Interviewer: The target is ribosomal RNA small subunit methyltransferase F, and the binder is a nanobody.

Target sequence: MPIPLKFLNESEKEKLVKQLEEQFGIKKIPWKIARFGKERIIIFSGDISDKEIFNLDKFSRIEGIGLYFAKIDEKTKDIRLSIEGAQLLRSQITKNIFELDEEQAEKWMMGQELNVATGKKGFFIMKFQDDFFGTGKISENKISNFIPKSRRLKYKESRIE

Starting design: EVQLVESGGGVVQPGGSLRLSCVASRINFIFFKGAWYRQTPGNQRDWLATITYLGNIKYADSVKGRFTVSRDNAKNTVYLQMNSLRPEDTALYYCRDDRRKYWGQGTLVTVSS

The two are predicted to dock like this:
Amino acid sequence: MPIPLKFLNESEKEKLVKQLEEQFGIKKIPWKIARFGKERIIIFSGDISDKEIFNLDKFSRIEGIGLYFAKIDEKTKDIRLSIEGAQLLRSQITKNIFELDEEQAEKWMMGQELNVATGKKGFFIMKFQDDFFGTGKISENKISNFIPKSRRLKYKESRIE
Amino acid sequence: EVQLVESGGGVVQPGGSLRLSCVASRINFIFFKGAWYRQTPGNQRDWLATITYLGNIKYADSVKGRFTVSRDNAKNTVYLQMNSLRPEDTALYYCRDDRRKYWGQGTLVTVSS
Repeated sequence: MPIPLKFLNESEKEKLVKQLEEQFGIKKIPWKIARFGKERIIIFSGDISDKEIFNLDKFSRIEGIGLYFAKIDEKTKDIRLSIEGAQLLRSQITKNIFELDEEQAEKWMMGQELNVATGKKGFFIMKFQDDFFGTGKISENKISNFIPKSRRLKYKESRIE
Repeated sequence: EVQLVESGGGVVQPGGSLRLSCVASRINFIFFKGAWYRQTPGNQRDWLATITYLGNIKYADSVKGRFTVSRDNAKNTVYLQMNSLRPEDTALYYCRDDRRKYWGQGTLVTVSS
């Protein structure tokens, strides 16, 4: 049986937005929002411009029904934005941003964890240049990667000189 | 080092359209911040548009609404769709990696009757 989509009511949307404001400074989500199962948040593109949809559609797995936006960690209630979610709300993201260098950005998009001690902890938006590459979880000696397999760069000899 | 190869330039009448292409090689394309510039004789190169890997786009006011930048990351290619062309759009058009500051060779666009 398919897992049902359930639209969020205004109270549920307010809770989601408050959590995103606390984590990333996001103050509003101007789209219809649904939950797929218990953890996945889907947005519907009625208010997203055709140009934004065109540019994002090449990277989304959820065509025709909506756009995968975020995942809620059931234990901590922390929210992980997808690549698309972070990009769509990039003008509102003001806190918990980790700046990737070139080597880190390549490893990140290949699906690798980053082995680095940052002195920080928790969920961060991963940024390279003006692009937001989703969410990482920073712990003592690493940044955990949640980029879905389908969005990862394929392996090549990544040491291009 | 990055290699950038432009194509698609040519001669077109006023009001016409052209599509320029820029194929980037020797770079992981997430590093490629694609840009278009143009240059007329005796002048500096003018910035027209930029596009990042995930599709963040900016345009110069002079071309907004007439030119559209896009990219196909699978083909490592950036495009410039130019519509409603005017004689003052006649220039040598350059692709650039705006992050690493590498230039392509340029492709000539001539708008004349």

How does this design sit on the target?

Designer: Its CDR1 loop rests I30 against the target's M109 and L153. CDR2 hydrogen-bonds to target D131, and CDR3 forms salt bridges with target E102. Numbering runs sequentially along each chain, not by an antibody scheme. All structures and binding effects here are computed and would need experiments to confirm them.

Interviewer: The first step is I30L, at that contact with target M109 and L153. Is it favourable or unfavourable for binding?

Designer: Favourable, by prediction, and it carries forward. Leucine keeps both partners and also reaches target A105, E106 and F133. It branches farther from the backbone than isoleucine, which probably fits this largely hydrophobic patch better.

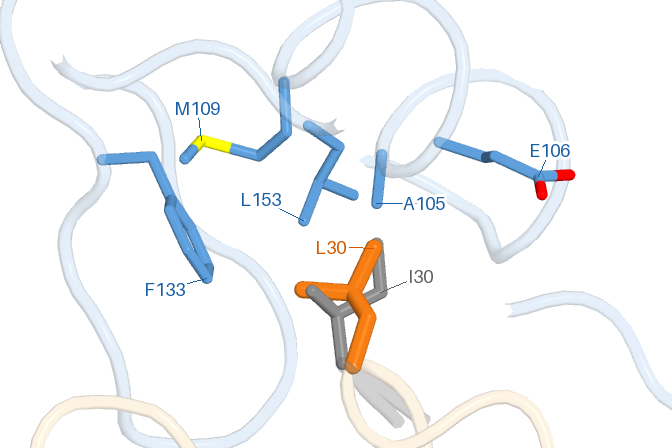
I30L, with the old side chain gray, the new one orange, and target A105, E106, M109, F133 and L153 blue. Only one of the repeated predictions is pictured each time, with dashes for its possible hydrogen bonds; the text counts only contacts that most of the models share.

Interviewer: Next come I27L, F29L, I51H and G55S together. Binder I27 grazes target I160, G55 brushes target N55, R90 and D131, and the other two now have no lasting contact. Is the binder stickier?

Designer: No, it is predicted to be far less sticky. L27 makes a backbone hydrogen bond with target I160 and L29 leans on the same residue, while H51 and S55 find no partner. Other hydrogen bonds appear too, so the contacts don't explain the loss.

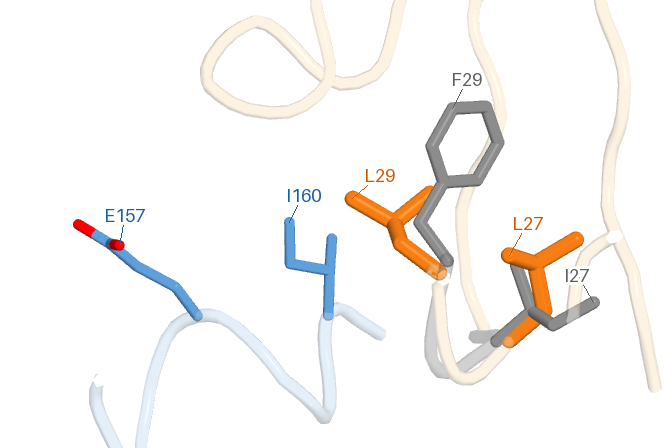
I27L and F29L beside target E157 and I160.

Interviewer: L30S replaces the leucine covering the patch around target M109. Is binding diminished?

Designer: Yes, the modelled binding is diminished. Serine loses hold of the patch and the binder shifts, with its F31 taking over target A105, E106 and F133. Serine is probably too small and polar to fill the space.

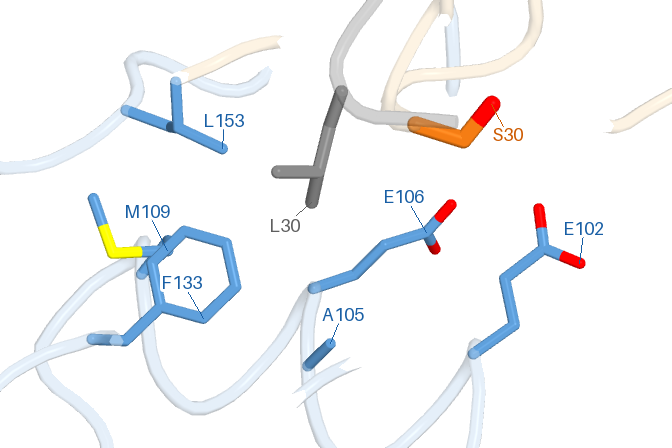
L30S with target A105, E106, M109, F133 and L153.

Interviewer: Now F31S, G55D, R99F and R100K. Binder F31 lies against target E102 and F128, G55 is peripheral, and both arginines form salt bridges with target E102. What happens to the strength of the complex?

Designer: The set is predicted to strengthen it, so all four join I30L in the best design so far. S31 keeps the old partners and hydrogen-bonds to target E102 and, through its backbone, Q129. F99 settles against target E102 and F128, K100 preserves its salt bridge, and D55 has no stable contact. A ring at 99 may complement a smaller residue at 31, but no single substitution can take the credit.

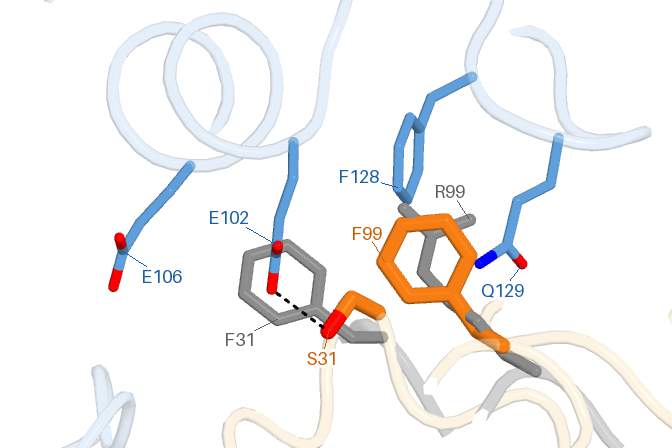
F31S and R99F with target E102, E106, F128 and Q129.

Interviewer: Binder Y53 touches target F133, and its backbone hydrogen-bonds to D131. Relative to the best design so far, would Y53G be expected to raise or lower binding?

Designer: Lower it sharply, most likely. No reliable bound arrangement emerges. Glycine removes the ring and makes the backbone more flexible, and either change could unsettle CDR2.

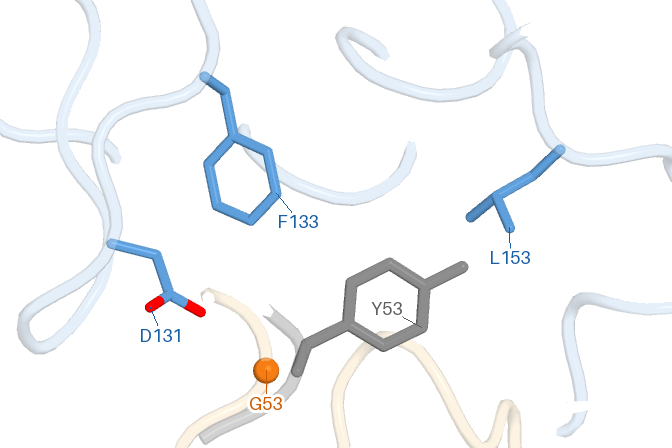
Y53G overlaid on the earlier design's pose, with target D131, F133 and L153.

Interviewer: K100N replaces the lysine paired with target E102. Favourable or unfavourable?

Designer: Strongly unfavourable in the prediction, which cannot place the binder with confidence. Asparagine is shorter and uncharged, so loss of the salt bridge is a plausible cause.

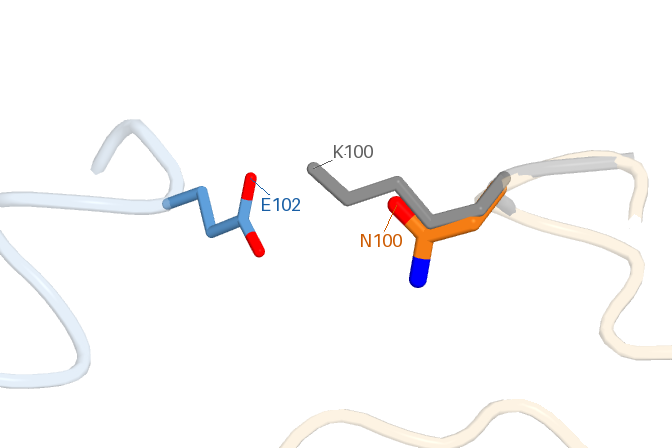
K100N overlaid on the earlier design's pose, with target E102.

Interviewer: Binder L30 still lies on target A105, E106, M109, F133 and L153. Does L30R make the binder stickier?

Designer: No, it is computed to be much less sticky. Arginine gains a salt bridge with target E106 and a hydrogen bond to S158, but gives up A105 and F133. Binder L54 also loses its contact with target I83 and its backbone bond to Q87. The polar gains apparently cannot repay the lost packing.

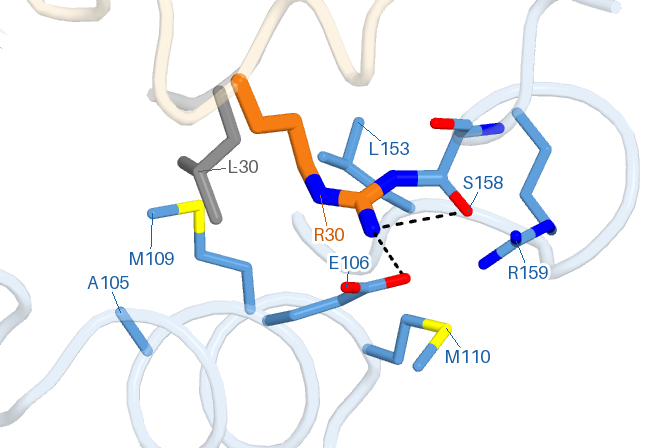
L30R with target A105, E106, M109, L153 and S158.

Interviewer: L30Y puts an aromatic ring on that same patch. Is binding diminished?

Designer: Yes, predicted binding falls. Tyrosine retains only target E106 and L153, and binder L54 again leaves target I83. The patch seems to need a particular shape that a broad, flat ring does not supply.

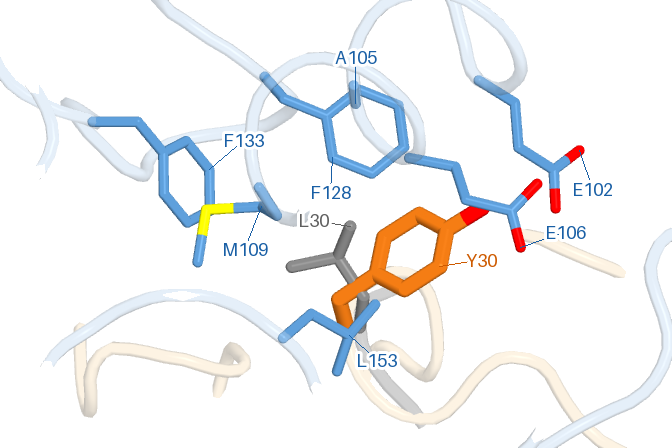
L30Y with target A105, E106, M109, F133 and L153.

Interviewer: Consider I27S, N28D, S31M and Y53F. Binder I27 has no settled partner, N28 skims target E102 and E106, S31 engages target E102, F128 and Q129, and Y53 meets target D131 and F133. What does this step do to the complex?

Designer: It greatly weakens the modelled complex. The binder shifts: M31 loses its contacts, D28 sits near the like-charged target E157, and F53 touches target M109 and F133 without the bond to D131. Binder L30 loses much of its patch. Crowding at 31 and charge repulsion could both contribute, but their effects can't be separated.

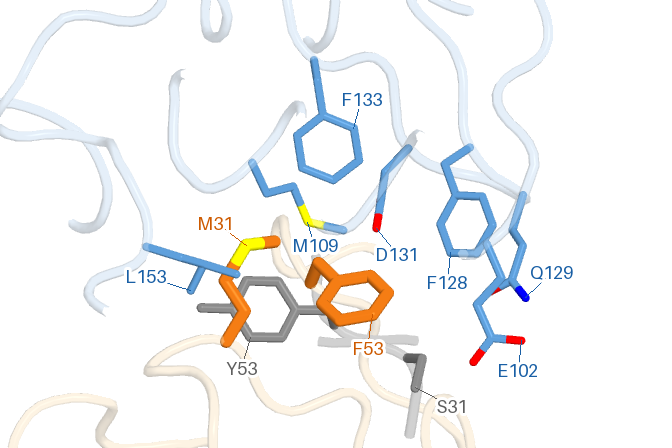
Y53F and S31M with target E102, M109, F128, D131 and F133.

Interviewer: I27W enlarges a binder residue with no regular contact. Would it raise or lower binding?

Designer: Neither; predicted binding is about unchanged, and I27 stays. Tryptophan finds no steady partner either, presumably because this position lies outside the main interface.

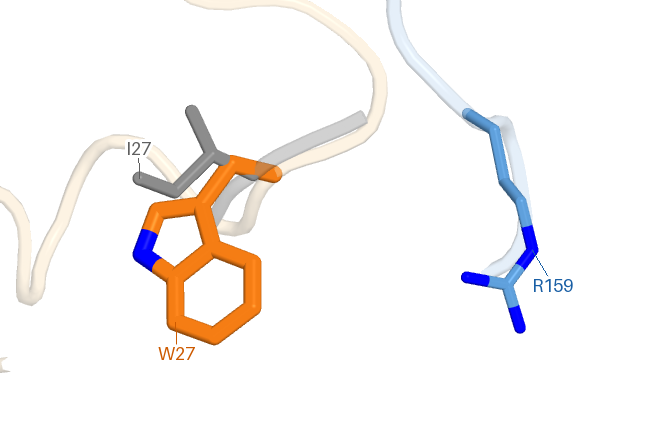
I27W with target R159.

Interviewer: S31A removes the hydroxyl that hydrogen-bonds to target E102. Is that favourable or unfavourable?

Designer: Neither; the prediction looks neutral, and serine stays. Alanine still nestles against target E102 and F128 and keeps the backbone bond to Q129. That suggests the hydroxyl adds little.

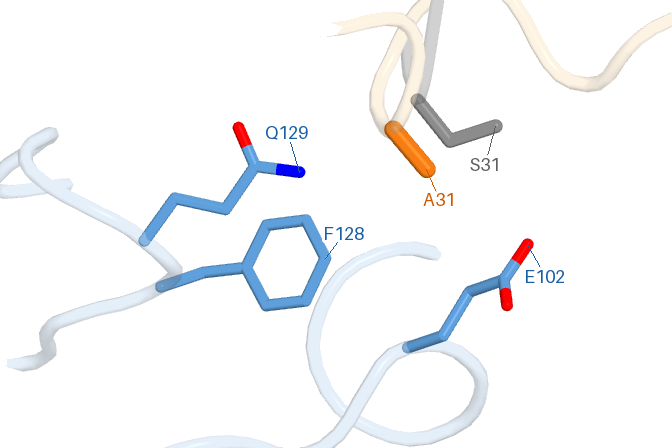
S31A with target E102, F128 and Q129.

Interviewer: S31N places an amide in that spot beside target E102, F128 and Q129. Is the binder stickier?

Designer: No, it is expected to be far less sticky, with no convincing placement on the target. The amide may fit poorly where serine and alanine sit comfortably. Size alone is an incomplete explanation, since earlier designs accommodate phenylalanine here, though with different neighbours.

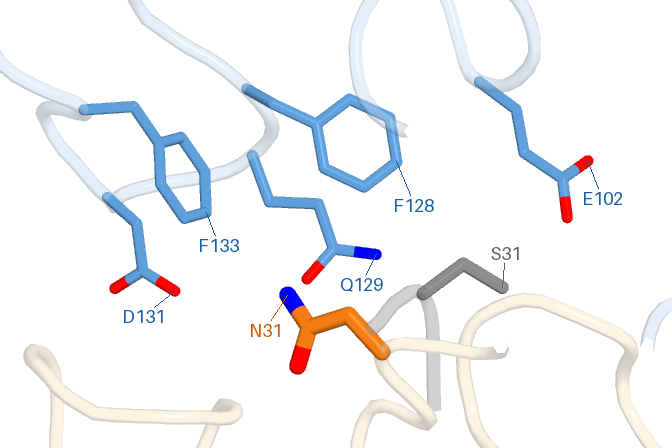
S31N overlaid on the earlier design's pose, with target E102, F128 and Q129.

Interviewer: Take I27V, Y53F, F99V and K100E together. Binder I27 is unengaged, Y53 meets target D131 and F133, F99 covers target E102 and F128, and K100 pairs with that same glutamate. Is binding diminished?

Designer: Yes, severely in the prediction, and the pose is too uncertain to read contacts from. K100E would turn attraction to target E102 into repulsion, which fits the K100N result, but the other substitutions may share the blame.

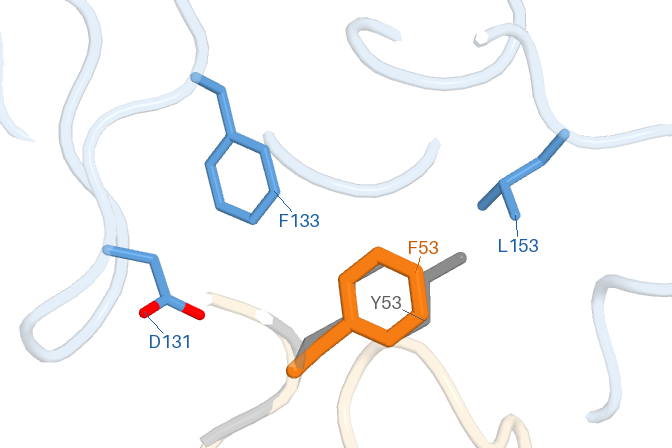
Y53F overlaid on the earlier design's pose, with target D131, F133 and L153.

Interviewer: Binder L54 sits among target I83, Q87, D131 and F133, with backbone hydrogen bonds to Q87 and D131. What does L54Y do to the strength of the complex?

Designer: It is predicted to weaken it. Tyrosine touches the same residues, but the backbone bond to target Q87 goes, and binder Y53 comes off target F133. The larger ring probably nudges the loop out of position.

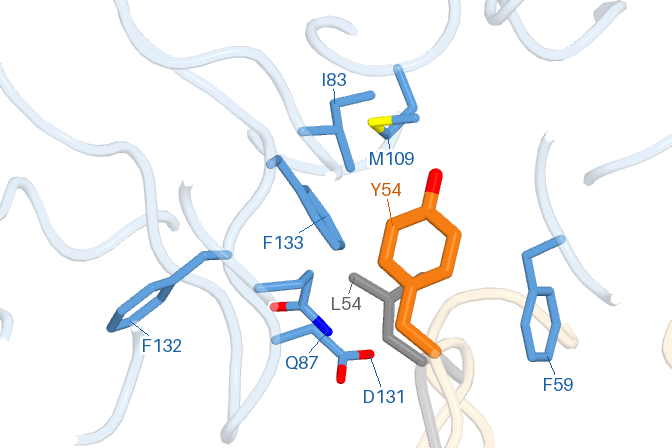
L54Y with target I83, Q87, D131 and F133.

Interviewer: L30K brings lysine to the leucine's patch around target M109 and F133. Would it raise or lower binding?

Designer: The prediction lowers it steeply. Lysine lies along target E106, M109 and L153 but misses A105 and F133, and binder L54 loses target I83. As with arginine, a charged tip seems ill suited to this mostly nonpolar site.

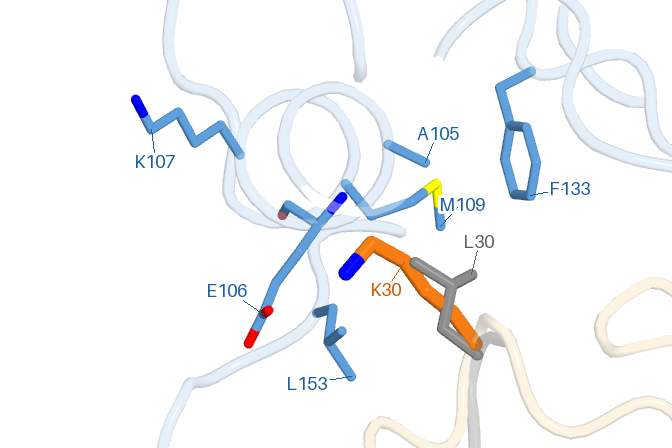
L30K with target A105, E106, M109, F133 and L153.

Interviewer: What about R26Q, N28H, T52Y and L54V? Binder R26 grazes target E161, N28 brushes target E102 and E106, T52 hydrogen-bonds to target D131, and L54 occupies the site by target I83 and F133. Favourable or unfavourable?

Designer: Very unfavourable, as computed, with no dependable bound pose. Tyrosine at 52 could disrupt the bond to target D131, and valine may lack leucine's reach, but neither idea is tested alone.

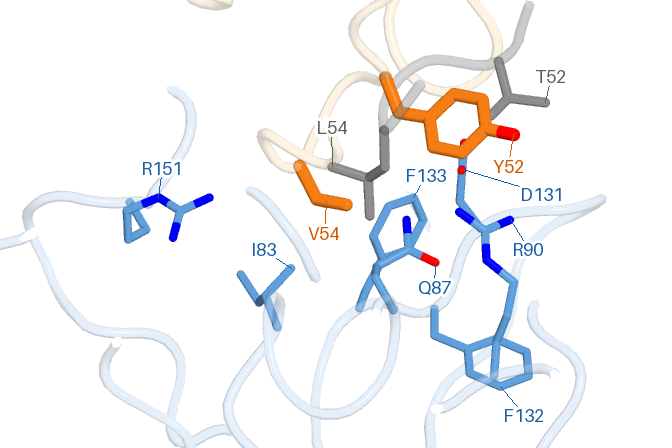
L54V and T52Y overlaid on the earlier design's pose, with target I83, Q87, D131 and F133.

Interviewer: Which design comes out best overall?

Designer: The one carrying I30L, F31S, G55D, R99F and R100K. It is predicted to bind far better than the starting design, and its interface is modelled with confidence.

Final design: EVQLVESGGGVVQPGGSLRLSCVASRINFLSFKGAWYRQTPGNQRDWLATITYLDNIKYADSVKGRFTVSRDNAKNTVYLQMNSLRPEDTALYYCRDDFKKYWGQGTLVTVSS

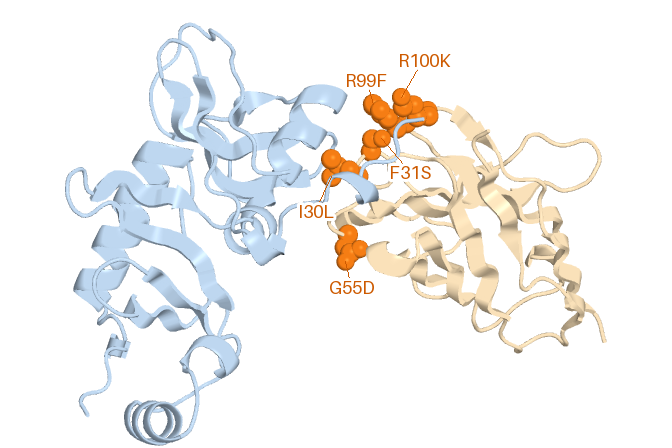
The whole final complex, with the target pale blue, the binder pale orange, and side chains that differ from the start as orange spheres.

Interviewer: So what does this target want from a binder?

Designer: The predictions favour leucine at binder position 30, on the patch around target M109, and at 54, by target I83 and F133. They favour keeping Y53, which joins binder T52 and L54 in hydrogen-bonding to target D131. Binder N56 and K58 engage target D130, though neither is varied. Near target E102 and F128, they favour serine or alanine at binder position 31 and a positive charge at 100; F99 fits there too, but its own contribution is not isolated.

They disfavour serine, tyrosine or a positive charge at 30, asparagine at 31, glycine at 53, tyrosine at 54 and loss of the charge at 100. Extra bulk at 27 brings no predicted gain, and new polar contacts do not appear worth the loss of close hydrophobic packing.